Designing a minibinder against NifX

The target is NifX, a nitrogen fixation protein from cyanobacteria of the order Nostocales.

Target sequence: MKVAFTTSDGTHIDTHFGVAKEIDVYEVTKDGFNFVETLTFEGDLEEATHEDKITPKMEAILDCKIVYVKAIGKPVGNKLIKQGITLVRAQEYDKIPDILHVLVQSLNGDAPPLLRKALSEENKELVYAYDEE

Starting binder, 76 residues: SVEEEAKEVKEMYKRAKKRAKKIYKKAKKGEKLSLKEKIILFMLNALWPPMDNPIDDEDDVKELRNYLKYVEKLLN

Predicted starting complex, target first:
């Protein structure tokens, strides 16, 4: 599964989605994680409207299942959630390698429901396998 | 009603975050977290955006309640 991070230094999730110039994308599996690409968004601050800047970013990450951001506006965040993306609010102490390690470790164990959902494209009820209800 | 159930789910989230304060504190200090503690923080940090938006769909309320029940079990 693809996991995206709004980062300016490749290590910390340090930017608001709306103003992020770079988004790092990783592939995460039970066997480990691999860097895929850095998505770049240039010229956004000087000439384009805010709406034009947001739409290309949203489209560029639609194949990602999990997106880590420092912050995101409610309307944009809601649109991403409706597309089935799991948004995660990063804390200041979070580091991308540490997060990726935890995700791989979770995939090899008893994965939490939100991670199971992120792996499933169609089977929401199976991912939630709720003996509780 | 869906509106009343949505309020209950948001209160569950607030309570879960309050109970997890020690874990957030450990993380901020740089102390080592167990996998269980890391999973609790992952769930709560991923549940923030749905909680920050209106919840007006019965299936969404049920889904979020189940996620919070999962977190509560880990916190116990």

The site on NifX spans helices, strands and loops. It mixes nonpolar residues such as Ile81, Leu87, Pro113 and Leu114 with polar ones such as Lys74, Arg89, Gln91 and Lys117. All structures and binding effects described here are inferred by computation, not observed. Each step alters the reference, meaning the best design so far.

Step 1. What does Asn66Glu/Tyr67Asn do in the binder's third helix? Result: Predicted affinity increases, and this becomes the reference. Asn67 keeps the tyrosine's contacts with target Pro113 and Leu114 and adds a hydrogen bond to the Leu114 backbone, while Glu66 newly reaches Pro113. Binder Phe42 also shifts from target Pro112 toward Tyr68, Leu103 and Leu115. Both the new bond and this nonpolar packing could contribute, but the two changes cannot be judged separately.

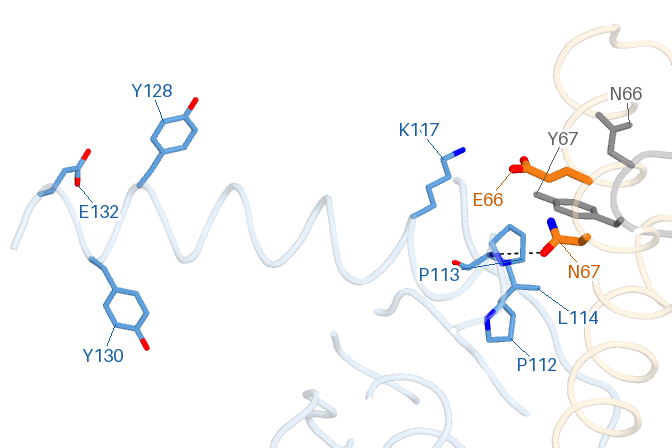
Asn66Glu/Tyr67Asn near target Pro113 and Leu114, with old side chains gray, new ones orange and target residues blue. Here and below, any dashes link polar atoms that lie close in one sampled model; the text follows the consensus of the predictions, so the two can differ.

Step 2. How does Phe42Leu/Asn45Leu fare in the second helix? Result: Predicted affinity is much lower. Phe42 lies against target Tyr68, Leu103, Leu114 and Leu115, whereas the smaller leucine retains only Leu103. Leu45 still touches target Gln91, but its backbone no longer pairs with that of Arg89. Either loss could account for the drop.

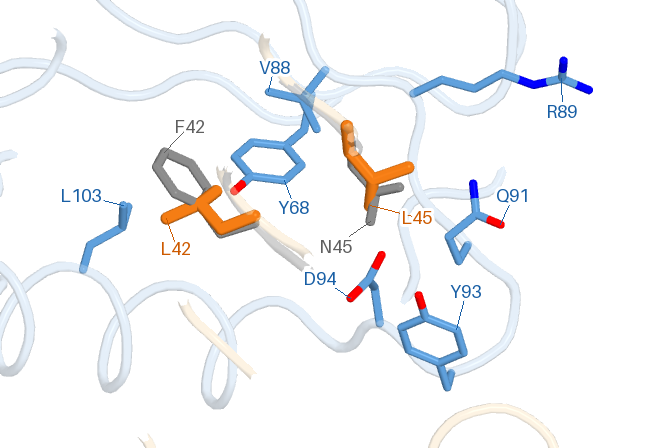
Phe42Leu/Asn45Leu with target Tyr68, Arg89, Gln91 and Leu103.

Step 3. What follows from Ala27Trp in the first helix? Result: The change is expected to hurt. Both side chains rest on target Tyr93, and the large ring finds no additional partner. It may be awkward to accommodate, though the contacts do not show why it does worse.

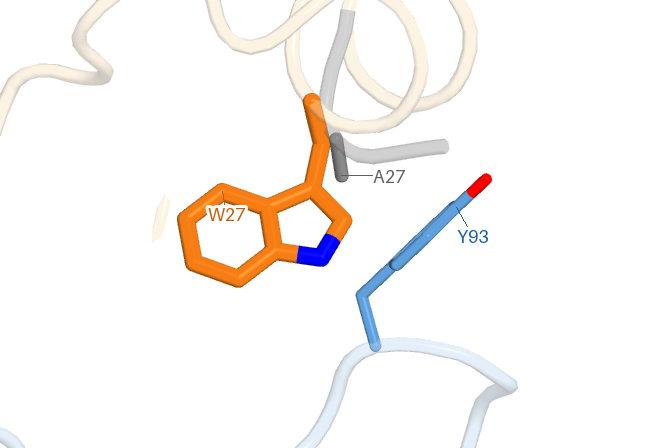
Ala27Trp beside target Tyr93.

Step 4. What is the effect of Phe42Tyr/Ala46Asp in the second helix? Result: The pair is predicted to be strongly deleterious. The binder cannot be placed reliably, so its new contacts are unknown. In the reference, Phe42 sits among mostly nonpolar groups and Ala46 grazes target Leu87, Val88 and Leu114. Burying a hydroxyl or a charge there would plausibly be costly, since each must shed water.

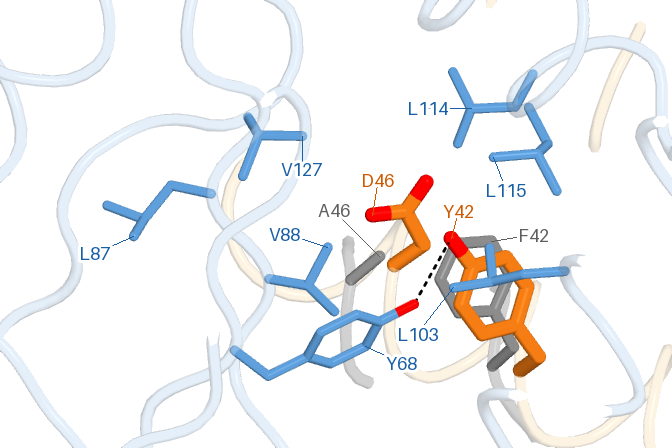
Phe42Tyr/Ala46Asp with target Tyr68, Leu87, Val88, Leu103 and Leu114.

Step 5. What happens with Tyr24Arg/Asn45Asp/Asp52Glu, across the first two helices? Result: This is a better predicted binder, and all three changes carry forward. Tyr24 only brushes target Tyr93, but the long, flexible Arg24 hydrogen-bonds to it and packs against both it and Gln91. Asp45 hydrogen-bonds to target Gln91, although it loses the backbone bond to Arg89 and lies near the like-charged Asp94. Position 52 gives up a hydrogen bond to target Lys74. The arginine's contacts offer one explanation, but its share is not isolated.

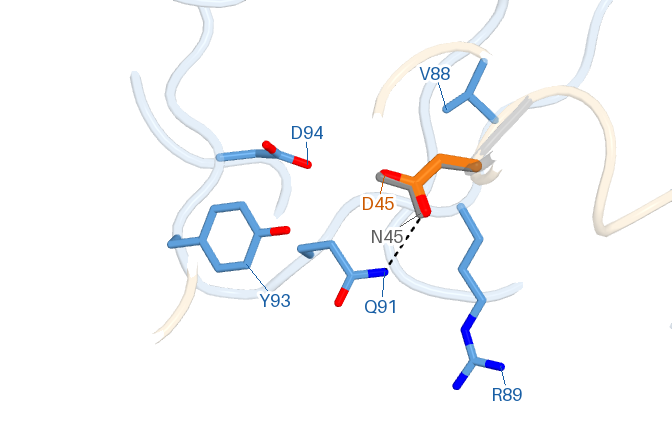
Asn45Asp among target Arg89, Gln91, Tyr93 and Asp94.

Step 6. How does the third-helix change Glu63Asp compare? Result: It is predicted to be neutral and is not kept. The shorter acid stops packing against target Lys117 but preserves the salt bridge, suggesting that the extra packing is worth little.

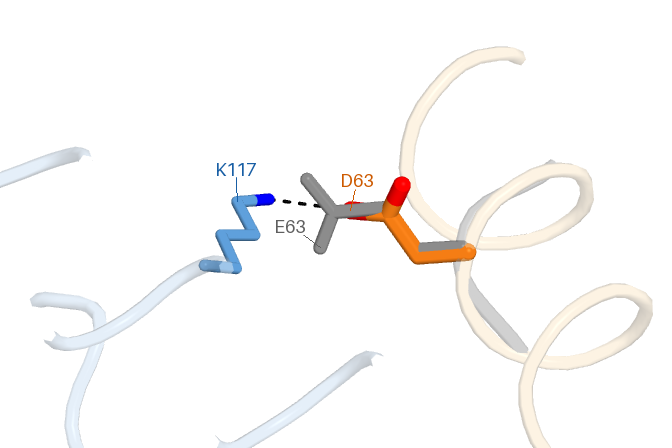
Glu63Asp beside target Lys117.

Step 7. What does Leu35Arg/Glu66Gln do in the second and third helices? Result: Predicted affinity decreases. Leu35 rests against target Gln105, whereas arginine only skims Gln105 and Asn108. Gln66 makes firmer contact with target Pro113 than the glutamate now does. Lost leucine packing may be responsible, or the binder's shift toward positive charge.

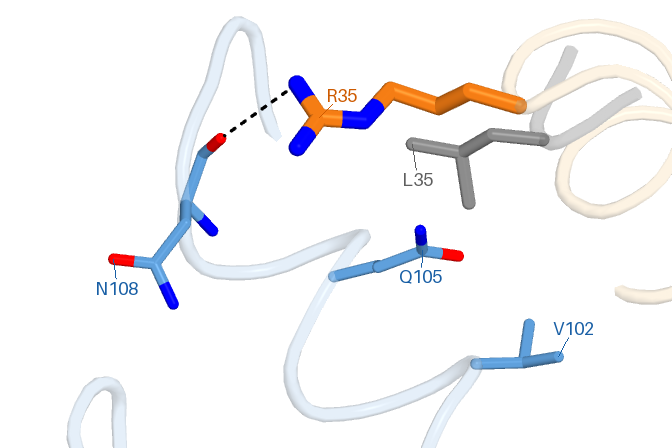
Leu35Arg near target Val102, Gln105 and Asn108.

Step 8. What comes of Arg24Tyr/Asp45Asn/Asn67Tyr, which restores a starting residue in each helix? Result: Predicted affinity is far lower. Asn45 regains the backbone bond to target Arg89, but position 24 loses its hydrogen bond to Tyr93, and position 67 its bond to the Leu114 backbone. Binder Phe42 retreats from target Tyr68, Leu103 and Leu115 to Pro112. This mirrors step 1 and suggests that residue 67 influences how the phenylalanine is seated.

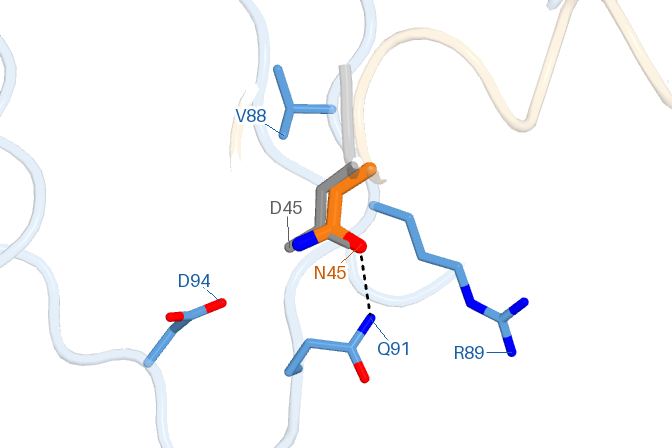
Asp45Asn with target Val88, Arg89, Gln91 and Asp94.

Step 9. How does the charge reversal Lys28Glu fare in the first helix? Result: Predicted affinity is about the same, and the reference stays. Either side chain lies against target Tyr93, and binder Ile39 picks up a contact with target Ser106. The contact at 28 probably depends more on the side chain's carbon stem than on its charge.

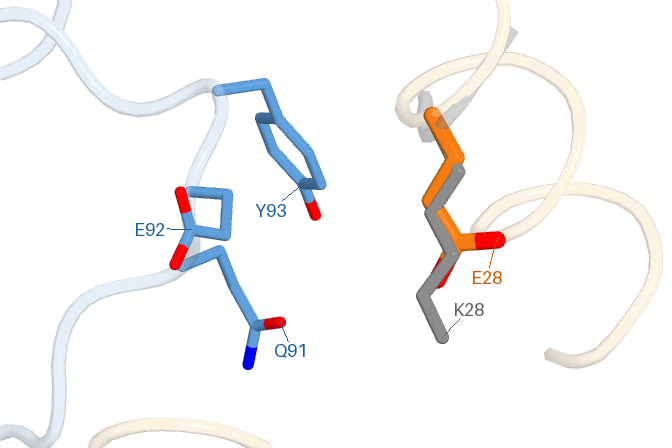
Lys28Glu near target Gln91, Glu92 and Tyr93.

Step 10. What is the effect of Arg24Phe/Asp45Asn/Leu47Gly in the first two helices? Result: The variant is a much poorer predicted binder. Phe24 hardly reaches target Tyr93 and cannot supply arginine's hydrogen bond. Gly47 loses a light touch on target Leu114, and glycine may also loosen the helix. Target Arg89 gains a backbone bond from binder Asn45 and a salt bridge from binder Glu52, but these evidently do not compensate.

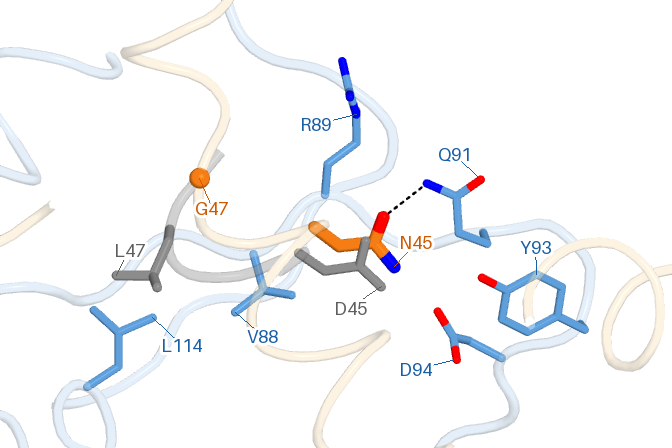
Asp45Asn/Leu47Gly with target Arg89, Gln91, Asp94 and Leu114.

Step 11. What about Arg24Ala/Ala46Lys/Leu47Ile in the same helices? Result: These changes are expected to hurt badly. No dependable model of the complex emerges, so only the old contacts offer clues. Alanine cannot reproduce Arg24's hold on target Gln91 and Tyr93, and the branched isoleucine suits a helix less well than leucine. As in step 4, position 46 receives a larger, charged residue beside nonpolar target groups.

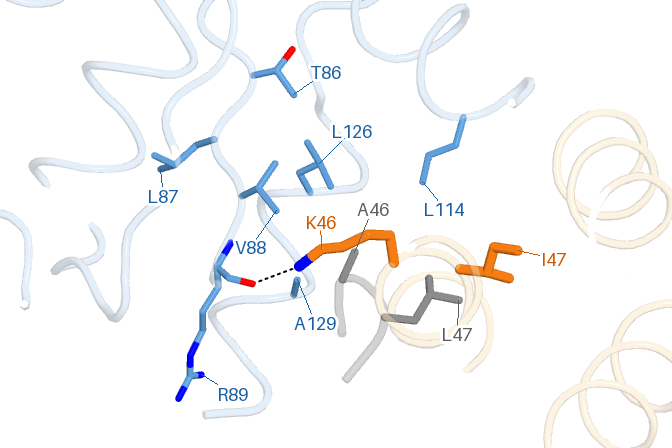
Ala46Lys/Leu47Ile near target Thr86, Leu87, Val88 and Leu114.

Step 12. How does Ile39Trp/Asp56Glu/Glu63Trp, spanning the second helix, a loop and the third helix, turn out? Result: Predicted affinity decreases sharply. Trp39 hydrogen-bonds to target Ser106 and covers Asp110, Ala111 and Pro112, while Trp63 spreads over Pro113, Leu114 and Lys117. However, positions 56 and 63 lose their salt bridges to target Lys82 and Lys117, and binder Phe42 trades target Tyr68, Leu103 and Leu114 for Val88. The added bulk may be displacing more valuable packing.

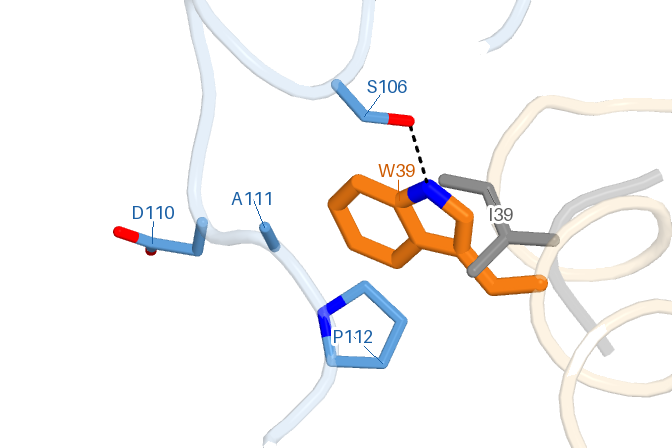
Ile39Trp with target Ser106, Asp110, Ala111 and Pro112.

Step 13. What does Lys28Arg do in the first helix? Result: The change is predicted to be neutral, so lysine remains. Arginine keeps the contact with target Tyr93 and adds a salt bridge to Glu92. Such a pair often yields little if it is exposed, because water already solvates both charges.

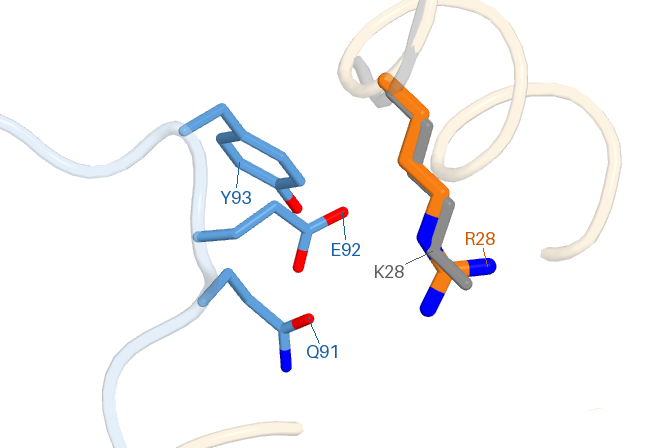
Lys28Arg near target Gln91, Glu92 and Tyr93.

Step 14. What follows from Arg24Glu/Phe42Trp in the first two helices? Result: Predicted affinity is much lower. Glu24 lets go of target Gln91 and Tyr93, perhaps repelled by that loop's acidic residues. Trp42 retains the phenylalanine's partners, adds target Val88 and hydrogen-bonds to Tyr68. The contacts point toward position 24, although strain from the larger ring cannot be excluded.

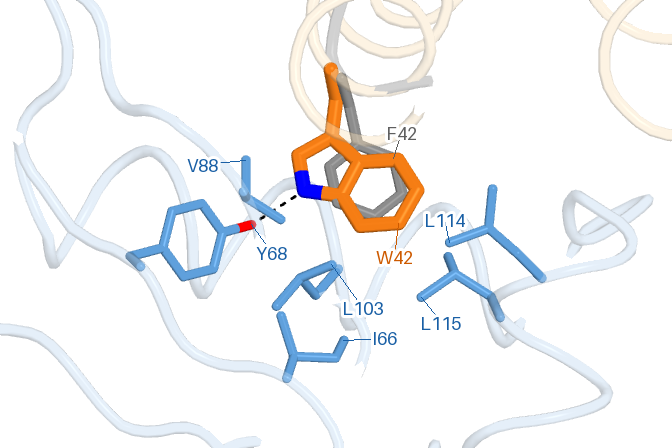
Phe42Trp among target Tyr68, Val88, Leu103, Leu114 and Leu115.

Step 15. How does Asp45His/Leu47Ile/Asn53Tyr fare in the second helix and the following loop? Result: The set is predicted to be deleterious. Tyr53 extends from target Asn78 to Lys74, Gly77 and Ile81. Yet His45 lacks aspartate's hydrogen bond to target Gln91, and Ile47 has no lasting contact. Binder Arg24 also loses its packing on target Gln91 and its bond to Tyr93. These losses may outweigh the tyrosine's wider reach.

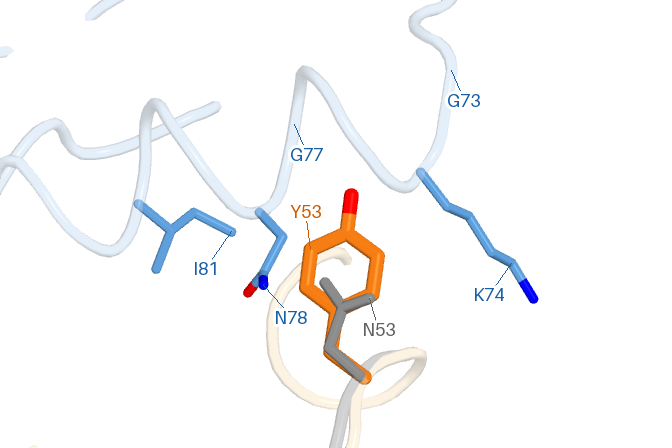
Asn53Tyr with target Lys74, Gly77, Asn78 and Ile81.

Step 16. What happens with Ala27Ser/Leu47Tyr in the first two helices? Result: Predicted affinity is essentially unchanged, and neither change is kept. Where Leu47 grazes target Leu114, Tyr47 lies among Ile72, Gly77, Ile81, Leu87 and Arg89, with hydrogen bonds to Asn78 and the backbones of Lys74 and Leu87. Meanwhile Ser27 scarcely meets target Tyr93, and binder Arg24 loses its bond there. Binder Phe42 and Met43 release target Leu115 and Leu114, respectively. Gains and losses appear to cancel.

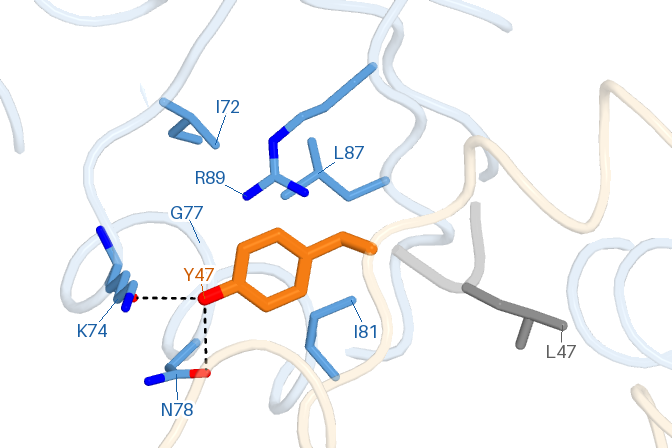
Leu47Tyr near target Ile72, Lys74, Asn78, Ile81 and Leu87, with the old binder overlaid on the new pose.

Step 17. What is the effect of the third-helix charge reversal Glu63Arg? Result: It is predicted to be neutral, and glutamate stays. Arginine still lies against target Lys117, but two positive charges replace the salt bridge. Together with step 6, this suggests that neither length nor charge is critical here.

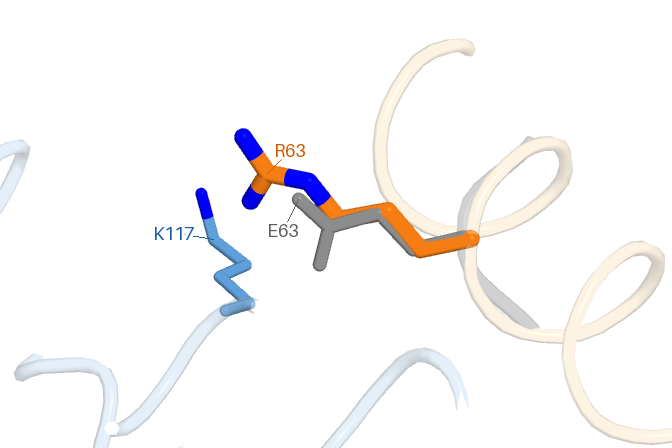
Glu63Arg beside target Lys117.

Step 18. What does Pro49Ala do in the second helix? Result: Predicted affinity is higher, and the variant becomes the reference. Alanine keeps proline's contact with target Leu87 and adds Ile81, while binder Trp48 gains target Val88. A methyl group suits this nonpolar patch, and restoring the backbone NH that proline lacks may let the helix settle more comfortably.

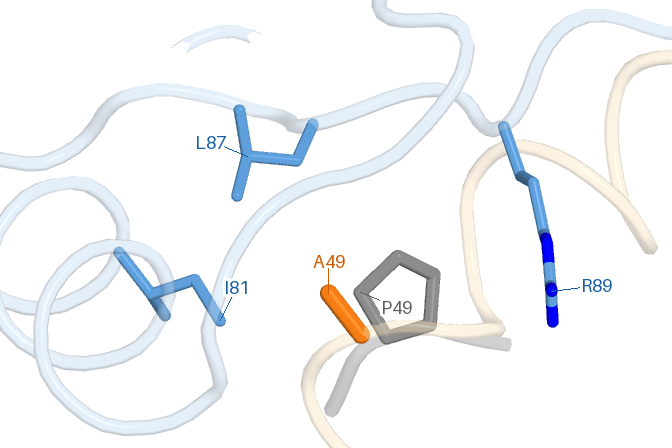
Pro49Ala with target Ile81, Leu87 and Arg89.

The best design overall carries Tyr24Arg/Asn45Asp/Pro49Ala/Asp52Glu/Asn66Glu/Tyr67Asn, from steps 1, 5 and 18. It is a far better predicted binder than the start, and its interface is modelled with confidence.

Final sequence: SVEEEAKEVKEMYKRAKKRAKKIRKKAKKGEKLSLKEKIILFMLDALWAPMENPIDDEDDVKELRENLKYVEKLLN

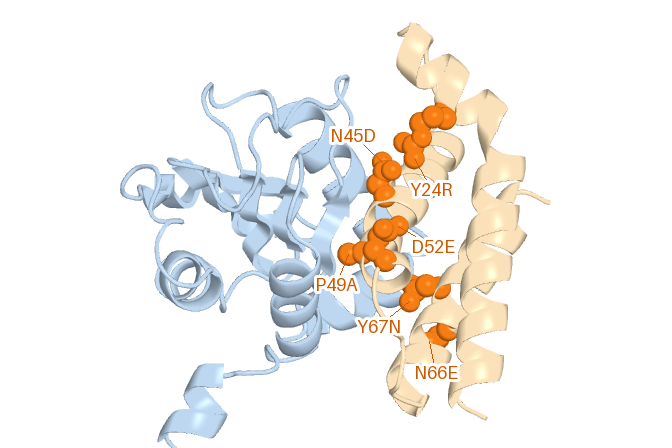
The whole final complex, with the target pale blue, the binder pale orange and side chains that differ from the start as orange spheres.

What does NifX want from a binder? The predictions favor nonpolar packing from the second helix. Binder Phe42 sets an aromatic ring against target Tyr68, Leu103, Leu114 and Leu115. Binder Met43 and Trp48, never varied, cover target Pro112 and Leu114, and Ile72, Val88 and Arg89, respectively. A small alanine at 49, against target Ile81 and Leu87, is the only change predicted to help on its own.

Around this packing, the predictions favor hydrogen-bonding side chains: binder Arg24 to target Tyr93, binder Asp45 to target Gln91, and binder Asn67 to the target backbone at Leu114. These arrive in grouped changes, so their individual worth is uncertain. Charge seems to matter little at binder positions 28 and 63.

The predictions disfavor tryptophan at binder position 27. With less certainty, because other changes accompany them, they also disfavor a charge at 46 and replacement of Arg24, Leu35 or Phe42. Large aromatic residues at 39, 47, 53 or 63 add contacts, but the designs carrying them disturb Phe42 or Arg24 and gain no predicted affinity.